Student: The target is a bacterial DNA repair enzyme, methylated-DNA--protein-cysteine methyltransferase, and the starting design is an 89-residue minibinder.

Target sequence: MTSFTYIDSPLGRLLLAAEESALTGLWIEGQRYFASTLPENAIRNDKLQIFRDAHCWLDAYFAGGAPGALPALSPRGTAFRKTVWNELLKIPHGTTVTYGELAARLQVVSDRPTSPRAVAGAVAHNPISLLIPCHRVVAANGIGGYAGGTDRKLWLLNLERN

Starting design: DDDDDDDDLTEEEKKRLYELFSNQIKWLLKKVKELSEEEKEENRELIEYLKDLKEFHKELRELYKNGELSEKSFLKLHEKFKEKRKKKQ

Predicted starting complex, target first:
Amino acid sequence: MTSFTYIDSPLGRLLLAAEESALTGLWIEGQRYFASTLPENAIRNDKLQIFRDAHCWLDAYFAGGAPGALPALSPRGTAFRKTVWNELLKIPHGTTVTYGELAARLQVVSDRPTSPRAVAGAVAHNPISLLIPCHRVVAANGIGGYAGGTDRKLWLLNLERN
Amino acid sequence: DDDDDDDDLTEEEKKRLYELFSNQIKWLLKKVKELSEEEKEENRELIEYLKDLKEFHKELRELYKNGELSEKSFLKLHEKFKEKRKKKQ
């Protein structure tokens, strides 16, 4: 059973989804791939503990701090995409890596060649924005794209580097 | 879309970037307003951040109004903001 809720934020309204005790989604209203993994039978439930934990984390984050422990995450996707998202989680607050650096990390972890196109696809299809920090992956020659738009990416990176 | 720079912000992105900082300031003002006087002392860093952010936002507004806002000018302005905050620490 998937539950969802909405949280207001400086980025606009956020849609959060969870199953059991873990987040399965966080989307910024208006972003690319919005609600892509939210089942049609999901039921609104504003009072789940996981959503309160996420709200506390988000409040600390948007206040310009480095939030504490992440709420539990269980993103839905292919095994390859989950591997990419796990590597994204290792990028520290206030830092960035390039797609090339990310691809190199993935090759070491999986001990097999990785497709740069497939890596970029996994980064773009991150179902848990902010908490899985795909905004911290940049192009070699600039900030690069972001599902929430370049404006939000610039804002997020500069929030983290205050 | 008649952009003459492929890696720069569109006009809509510039507007939204400015508005995002406005929204952040409003959000922070609400959080600070909810604090008691004792809690304000415990949150001195947050209050100082909000003060610095308001100043940054004034400079950002001037870039935006004068047609001078770009990815490059934004990042330059933000480096100045970071340097000021680092000196206070």
């Amino acid at each position: 059973m998937t539950s969802f809720t909405y949280i207001d934020s400086p980025l606009g309204r956020l849609l959060l989804a969870a199953e059991e005790s873990a987040l399965t989604g966080l989307w910024i209203e208006g972003q690319r791939y919005f609600a892509s993994t939210l089942p049609e039978n999901a039921i609104r439930n504003d009072k789940l503990q996981i959503f309160r934990d996420a709200h506390c984390w988000l409040d600390a984050y948007f206040a310009g701090g480095a939030p504490g422990a992440l709420p539990a995450l269980s993103p839905r996707g292919t095994a390859f995409r989950k591997t990419v998202w796990n590597e994204l989680l290792k990028i520290p607050h206030g830092t960035t890596v390039t797609y090339g650096e990310l691809a190199a990390r993935l090759q070491v972890v999986s001990d097999r060649p990785t497709s740069p196109r497939a890596v970029a696809g996994a980064v773009a299809h991150n179902p848990i924005s902010l908490l899985i920090p795909c905004h911290r992956v940049v192009a070699a020659n600039g900030i690069g794209g972001y599902a929430g738009g370049t404006d939000r990416k610039l804002w997020l990176l500069n929030l983290e580097r205050n | 879309d008649d952009d003459d720079d492929d890696d720069d912000l569109t006009e809509e992105e510039k507007k939204r970037l400015y508005e995002l900082f406005s929204n952040q300031i409003k959000w922070l003002l609400k959080k600070v307003k909810e604090l008691s006087e004792e809690e304000k002392e415990e949150n001195r860093e947050l209050i100082e951040y909000l003060k610095d952010l308001k100043e940054f936002h004034k400079e950002l507004r001037e870039l935006y109004k004068n047609g001078e806002l770009s990815e490059k000018s934004f990042l330059k302005l933000h480096e100045k903001f970071k340097e000021k905050r680092k000196k206070k620490q």

How do they fit together?

Tutor: Every structure and binding outcome here is computed, with no experimental measurement behind it. The binder's first helix runs along target D151, L154 and W155, reaching P10, F62 and A63, with salt bridges to target D151 and D59. Its second helix touches target A63 and N162, and its third lies against I143, L154, N158, R161 and N162. This design is our baseline until another improves on it.

Student: What does L to F at position 9 do?

Tutor: Binder L9, in a loop, rests on target T150 and L154. The variant is a far poorer predicted binder. F9 keeps only L154, suggesting that a rigid ring fits this spot less well than leucine.

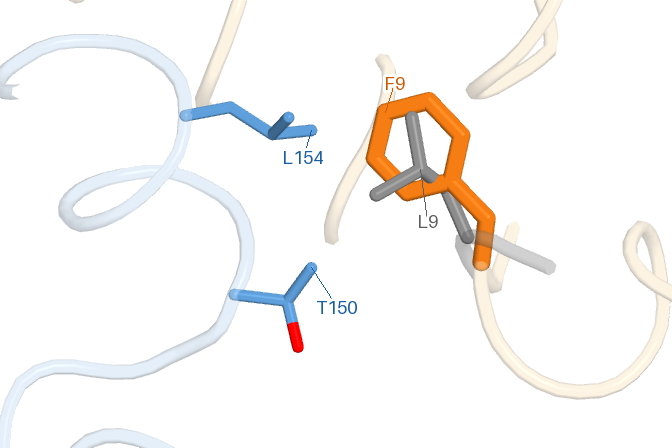
L to F at position 9 beside target T150 and L154, with the old side chain gray, the new one orange and target residues blue. Only one of the repeated predictions is pictured each time, with dashes for its possible hydrogen bonds; a bond that most other predictions lack is treated as absent in the text.

Student: And F to M at position 21, with K to R at position 31?

Tutor: In the first helix, F21 leans on target W155 and K31 forms the salt bridge to target D59. The pair is predicted to bind worse. M21 still meets W155, but R31 only grazes D59 and A63. The missing bridge may matter, though either replacement could be responsible.

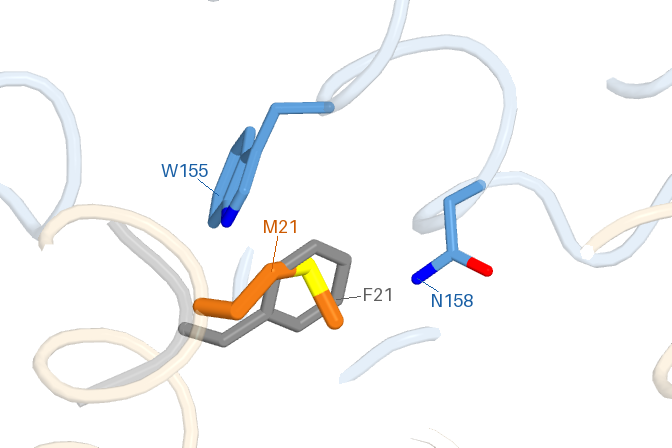
F to M at position 21, with target W155 and N158.

Student: How about R to K at position 16, with W to F at position 27?

Tutor: R16 makes the bridge to target D151, while W27 spans target P10, D59, F62 and A63. This is a poorer predicted binder. K16 touches D151 without bridging, and the smaller F27 misses A63. This round cannot separate those losses.

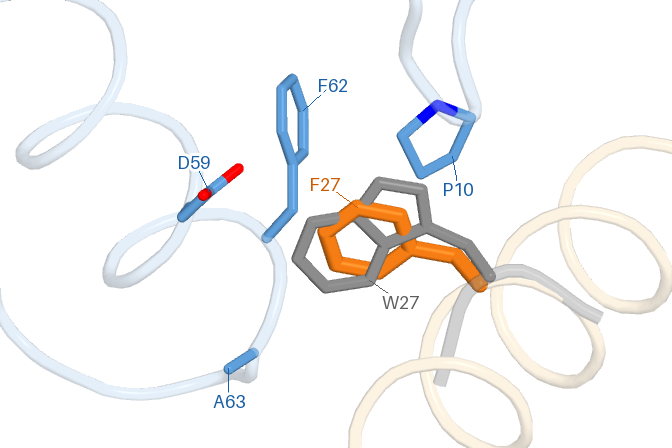
W to F at position 27, with target P10, D59, F62 and A63.

Student: Suppose we make only F to L at position 21.

Tutor: That removes the ring lying against target W155, and the design is predicted to bind far worse. L21 still touches W155, but binder L17 loses target L154. The branched side chain may unsettle nearby packing.

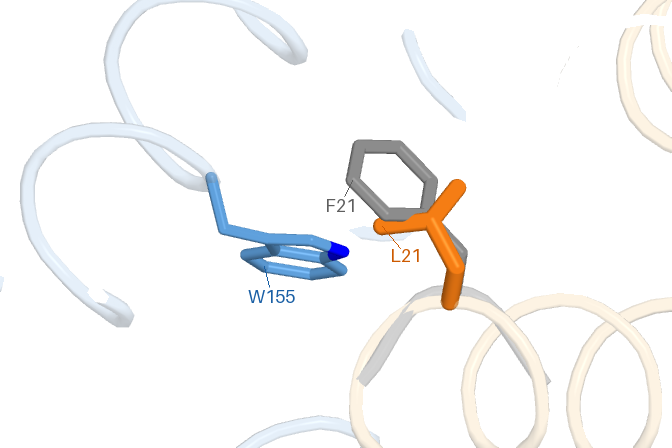
F to L at position 21, with target W155.

Student: What about L to F at position 9 together with F to A at position 21?

Tutor: The old residues cover target T150, L154 and W155. The result is a far poorer predicted binder, with no reliable placement on the target. The position 9 replacement already hurts alone, so this says little about alanine at 21.

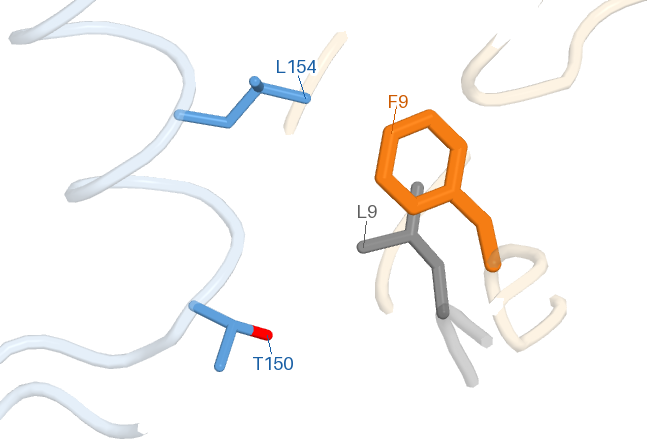
L to F at position 9, with target T150 and L154.

Student: And F to I at position 21, plus F to I at position 74?

Tutor: F21 contacts target W155, and F74, in the third helix, contacts target L154 and N158. This design is predicted to bind far worse, and its position is too uncertain to read contacts. Isoleucine is less suited to helices and offers no flat face, but neither replacement is isolated.

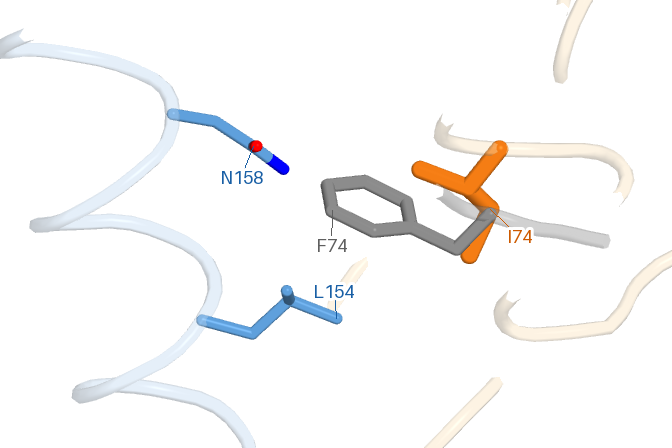
F to I at position 74, with target L154 and N158.

Student: How does L to M at position 20 fare?

Tutor: L20 nestles among target L11, D151, R152 and W155. Methionine makes a poorer predicted binder. It keeps those neighbours, while binder W27 loses target P10 and binder R16 approaches the similarly charged target R152. Compact leucine perhaps seats the helix better.

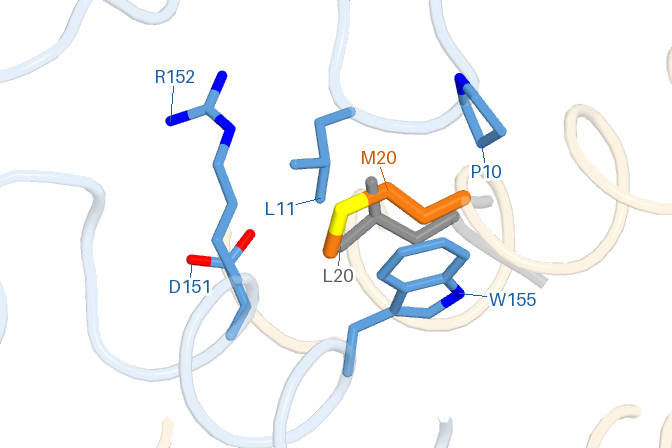
L to M at position 20, with target P10, L11, D151, R152 and W155.

Student: What of L to F at position 17, with F to L at position 21?

Tutor: L17 lies on target D151 and L154, one turn from F21 on target W155. The combination is predicted to bind far worse, and no dependable binding arrangement emerges. Leucine at 21 is costly by itself, so the effect of F17 stays unknown.

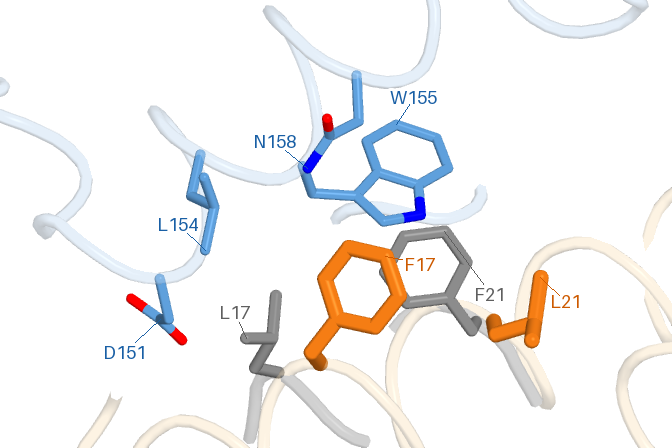
L to F at position 17 and F to L at position 21, with target D151, L154, W155 and N158.

Student: What happens with L to F at position 75?

Tutor: L75, in the third helix, only brushes target L154. The variant is a better predicted binder and becomes the baseline. F75 settles against target I143 and L154, so the larger ring probably covers hydrophobic surface that leucine hardly reaches.

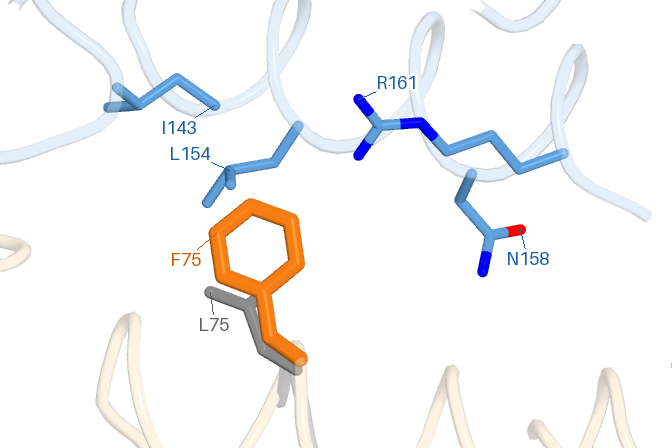
L to F at position 75, with target I143, L154, N158 and R161.

Student: And E to Y at position 13?

Tutor: E13, in the first helix, sits near target D151, two negative charges together. With tyrosine, the design is predicted to bind far worse. Y13 contacts target T150, but binder L17 loses D151 and binder F21 loses target N158, which it reaches in this baseline. The bulky ring may disturb the helix enough to outweigh any relief from repulsion.

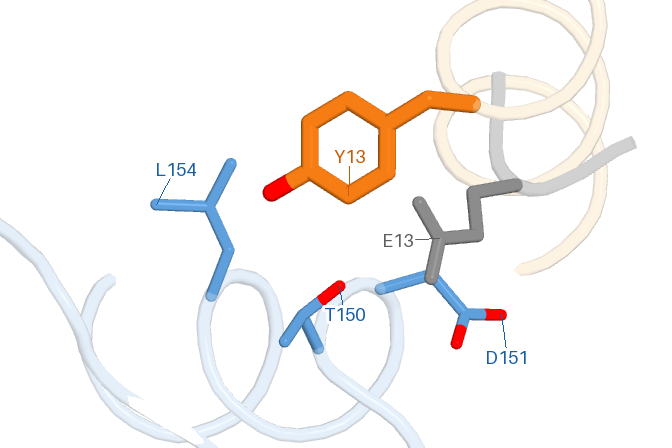
E to Y at position 13, with target T150, D151 and L154.

Student: What about F to L at position 21, with Q to M at position 24?

Tutor: F21 rests on target W155 and N158, and Q24, a turn further along, hydrogen-bonds to W155. We get a far poorer predicted binder. L21 scarcely reaches W155, while M24 contacts target P10, F62 and W155 without that bond. Losing the polar group may hurt, but L21 could account for the result.

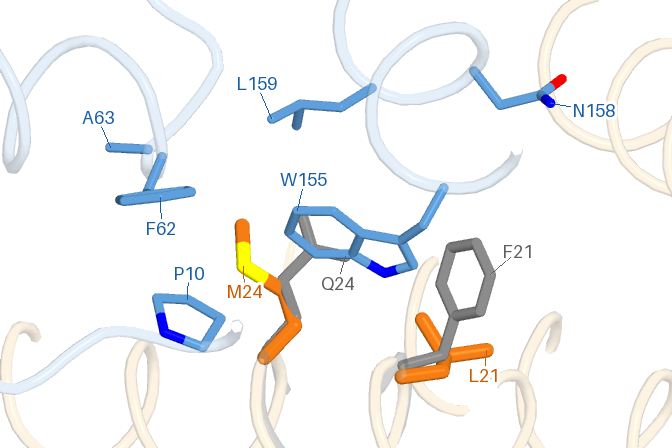
F to L at position 21 and Q to M at position 24, with target P10, F62, W155 and N158.

Student: And L to V at position 17, with F to Y at position 75?

Tutor: In this baseline, L17 touches target D151, L154 and W155, and F75 covers target I143 and L154. Together the replacements are predicted to bind far worse. V17 has no lasting contact, and Y75 merely skims target N158. Valine may be too short, and tyrosine's hydroxyl may be unwelcome on a hydrophobic patch; their shares are unknown.

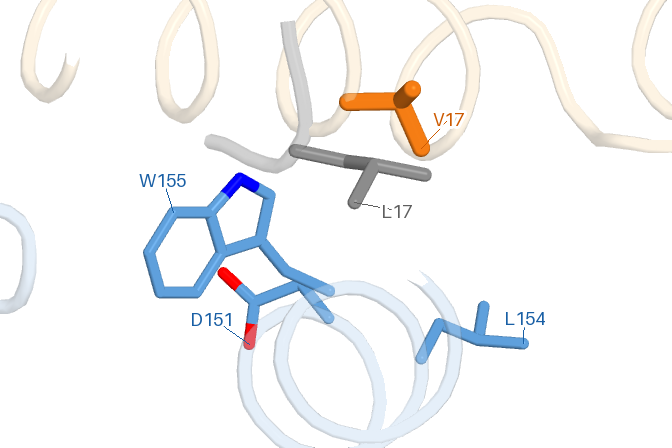
L to V at position 17, with target D151, L154 and W155.

Student: How about F to S at position 56, with E to F at position 71?

Tutor: F56, in the second helix, grazes target N158, and E71, in the third, now only brushes target I143, T150 and L154. The design is a far poorer predicted binder. Neither new residue holds a contact, and the binder shifts on the target. F56 might support the binder's own fold, which small, polar serine would do poorly, but that is conjecture.

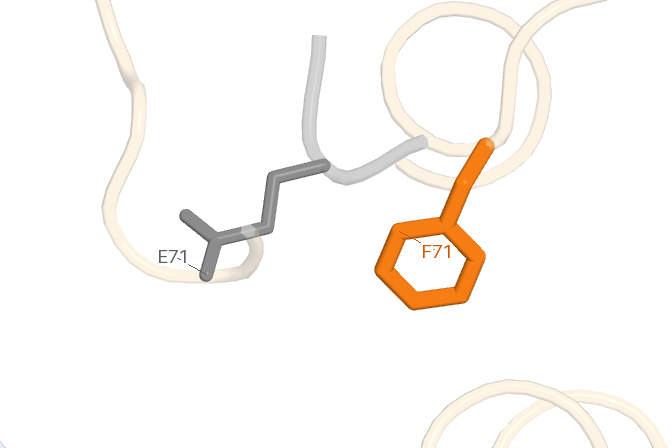
E to F at position 71, with the old binder laid onto the new pose and no target residue near enough to draw.

Student: What does L to N at position 17 do?

Tutor: It replaces the leucine on target D151, L154 and W155, and the variant is predicted to bind far worse. N17 meets all three only faintly, and binder L20 loses D151. This single replacement suggests that the spot wants leucine's hydrophobic reach.

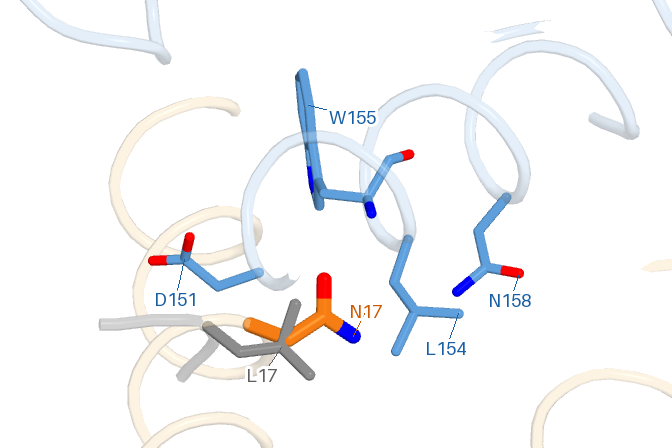
L to N at position 17, with target D151, L154, W155 and N158.

Student: And E to V at position 71?

Tutor: E71 has just those glancing contacts with target I143, T150 and L154. Predicted binding is about the same, so the baseline stays. V71 rests on L154 while binder L17 loses target W155, perhaps an even trade.

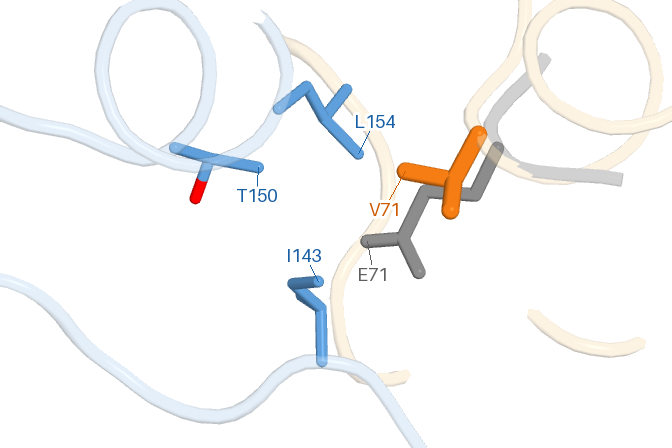
E to V at position 71, with target I143, T150 and L154.

Student: What about H to L at position 78?

Tutor: H78, in the third helix, hydrogen-bonds to target N158 and lies against target R161. Leucine gives a far poorer predicted binder. It only packs against N158, and binder F74 and F81 lose target N158 and N162 respectively, though binder E79 gains a salt bridge to R161. This polar patch seems to prefer histidine's polar ring.

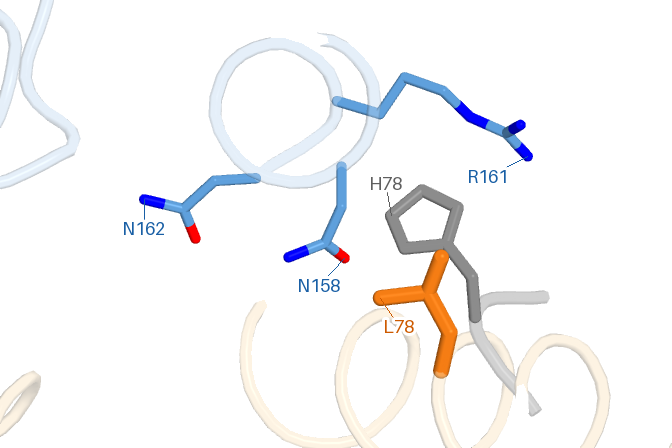
H to L at position 78, with target N158, R161 and N162.

Student: And F to A at position 21, with F to M at position 56?

Tutor: F21 sits on target W155 and N158, which F56 only grazes. This pair is predicted to bind far better and becomes the baseline. A21 hardly touches W155, and M56 has no persistent target contact. Binder Q24 trades its hydrogen bond with W155 for one to target F62's backbone, and binder Y49 gains one to target N162.

Removing bulk may let the helices settle differently, but neither replacement can take the credit alone. The same Q24 switch appears in poorer designs, so the contacts do not fully explain the gain.

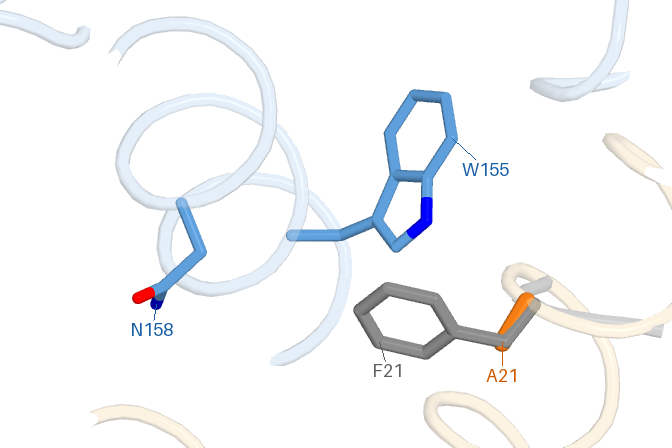
F to A at position 21, with target W155 and N158.

Student: What about R to K at position 16, with K to A at position 82?

Tutor: R16 bridges to target D151, and K82, in the third helix, now just skims target R161. The design is predicted to bind about equally well, and the baseline stays. K16 touches D151 without the bridge, and A82 brushes target R161 and N162. The bridge appears dispensable here, unless the other replacement compensates.

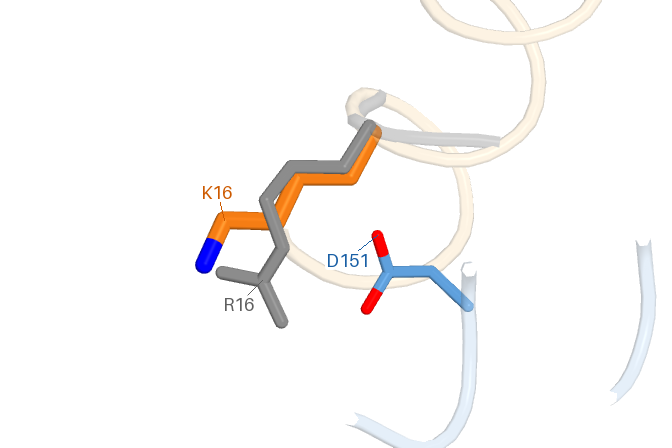
R to K at position 16, with target D151.

Student: Which design comes out best overall?

Tutor: The one carrying L to F at position 75, F to A at position 21 and F to M at position 56. It is a far better predicted binder than the start, with a confidently modelled interface in which F75 now lies against target R161.

Final design: DDDDDDDDLTEEEKKRLYELASNQIKWLLKKVKELSEEEKEENRELIEYLKDLKEMHKELRELYKNGELSEKSFFKLHEKFKEKRKKKQ

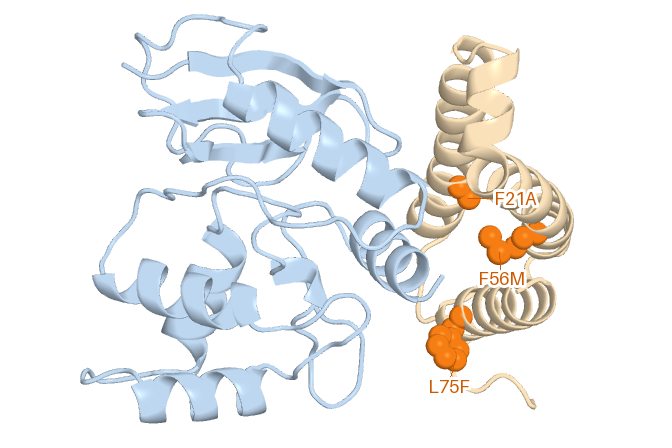
The whole final complex, with the target pale blue, the binder pale orange and side chains that differ from the start as orange spheres.

Student: So what does this target want from a binder?

Tutor: The predictions favor hydrophobic cover around target L154 and W155, with leucines at binder positions 9, 17 and 20, and phenylalanine at 75. Binder F74 also lies there and W27 spans target P10, F62 and A63, although neither is tested alone. They favor histidine at 78 against target N158. The best design also keeps polar links from binder Q24 to target F62's backbone, K31 to D59, Y49 to N162 and R16 to D151, whose individual worth is unsettled.

Alanine at 21 is favored alongside methionine at 56, while valine at 71, or lysine at 16 with alanine at 82, makes little difference. The predictions argue against phenylalanine at 9, tyrosine at 13, asparagine at 17, methionine at 20, and leucine at 21 or 78. Fit appears to matter more than bulk, since adding a ring helps at 75 yet hurts at 9 and 13.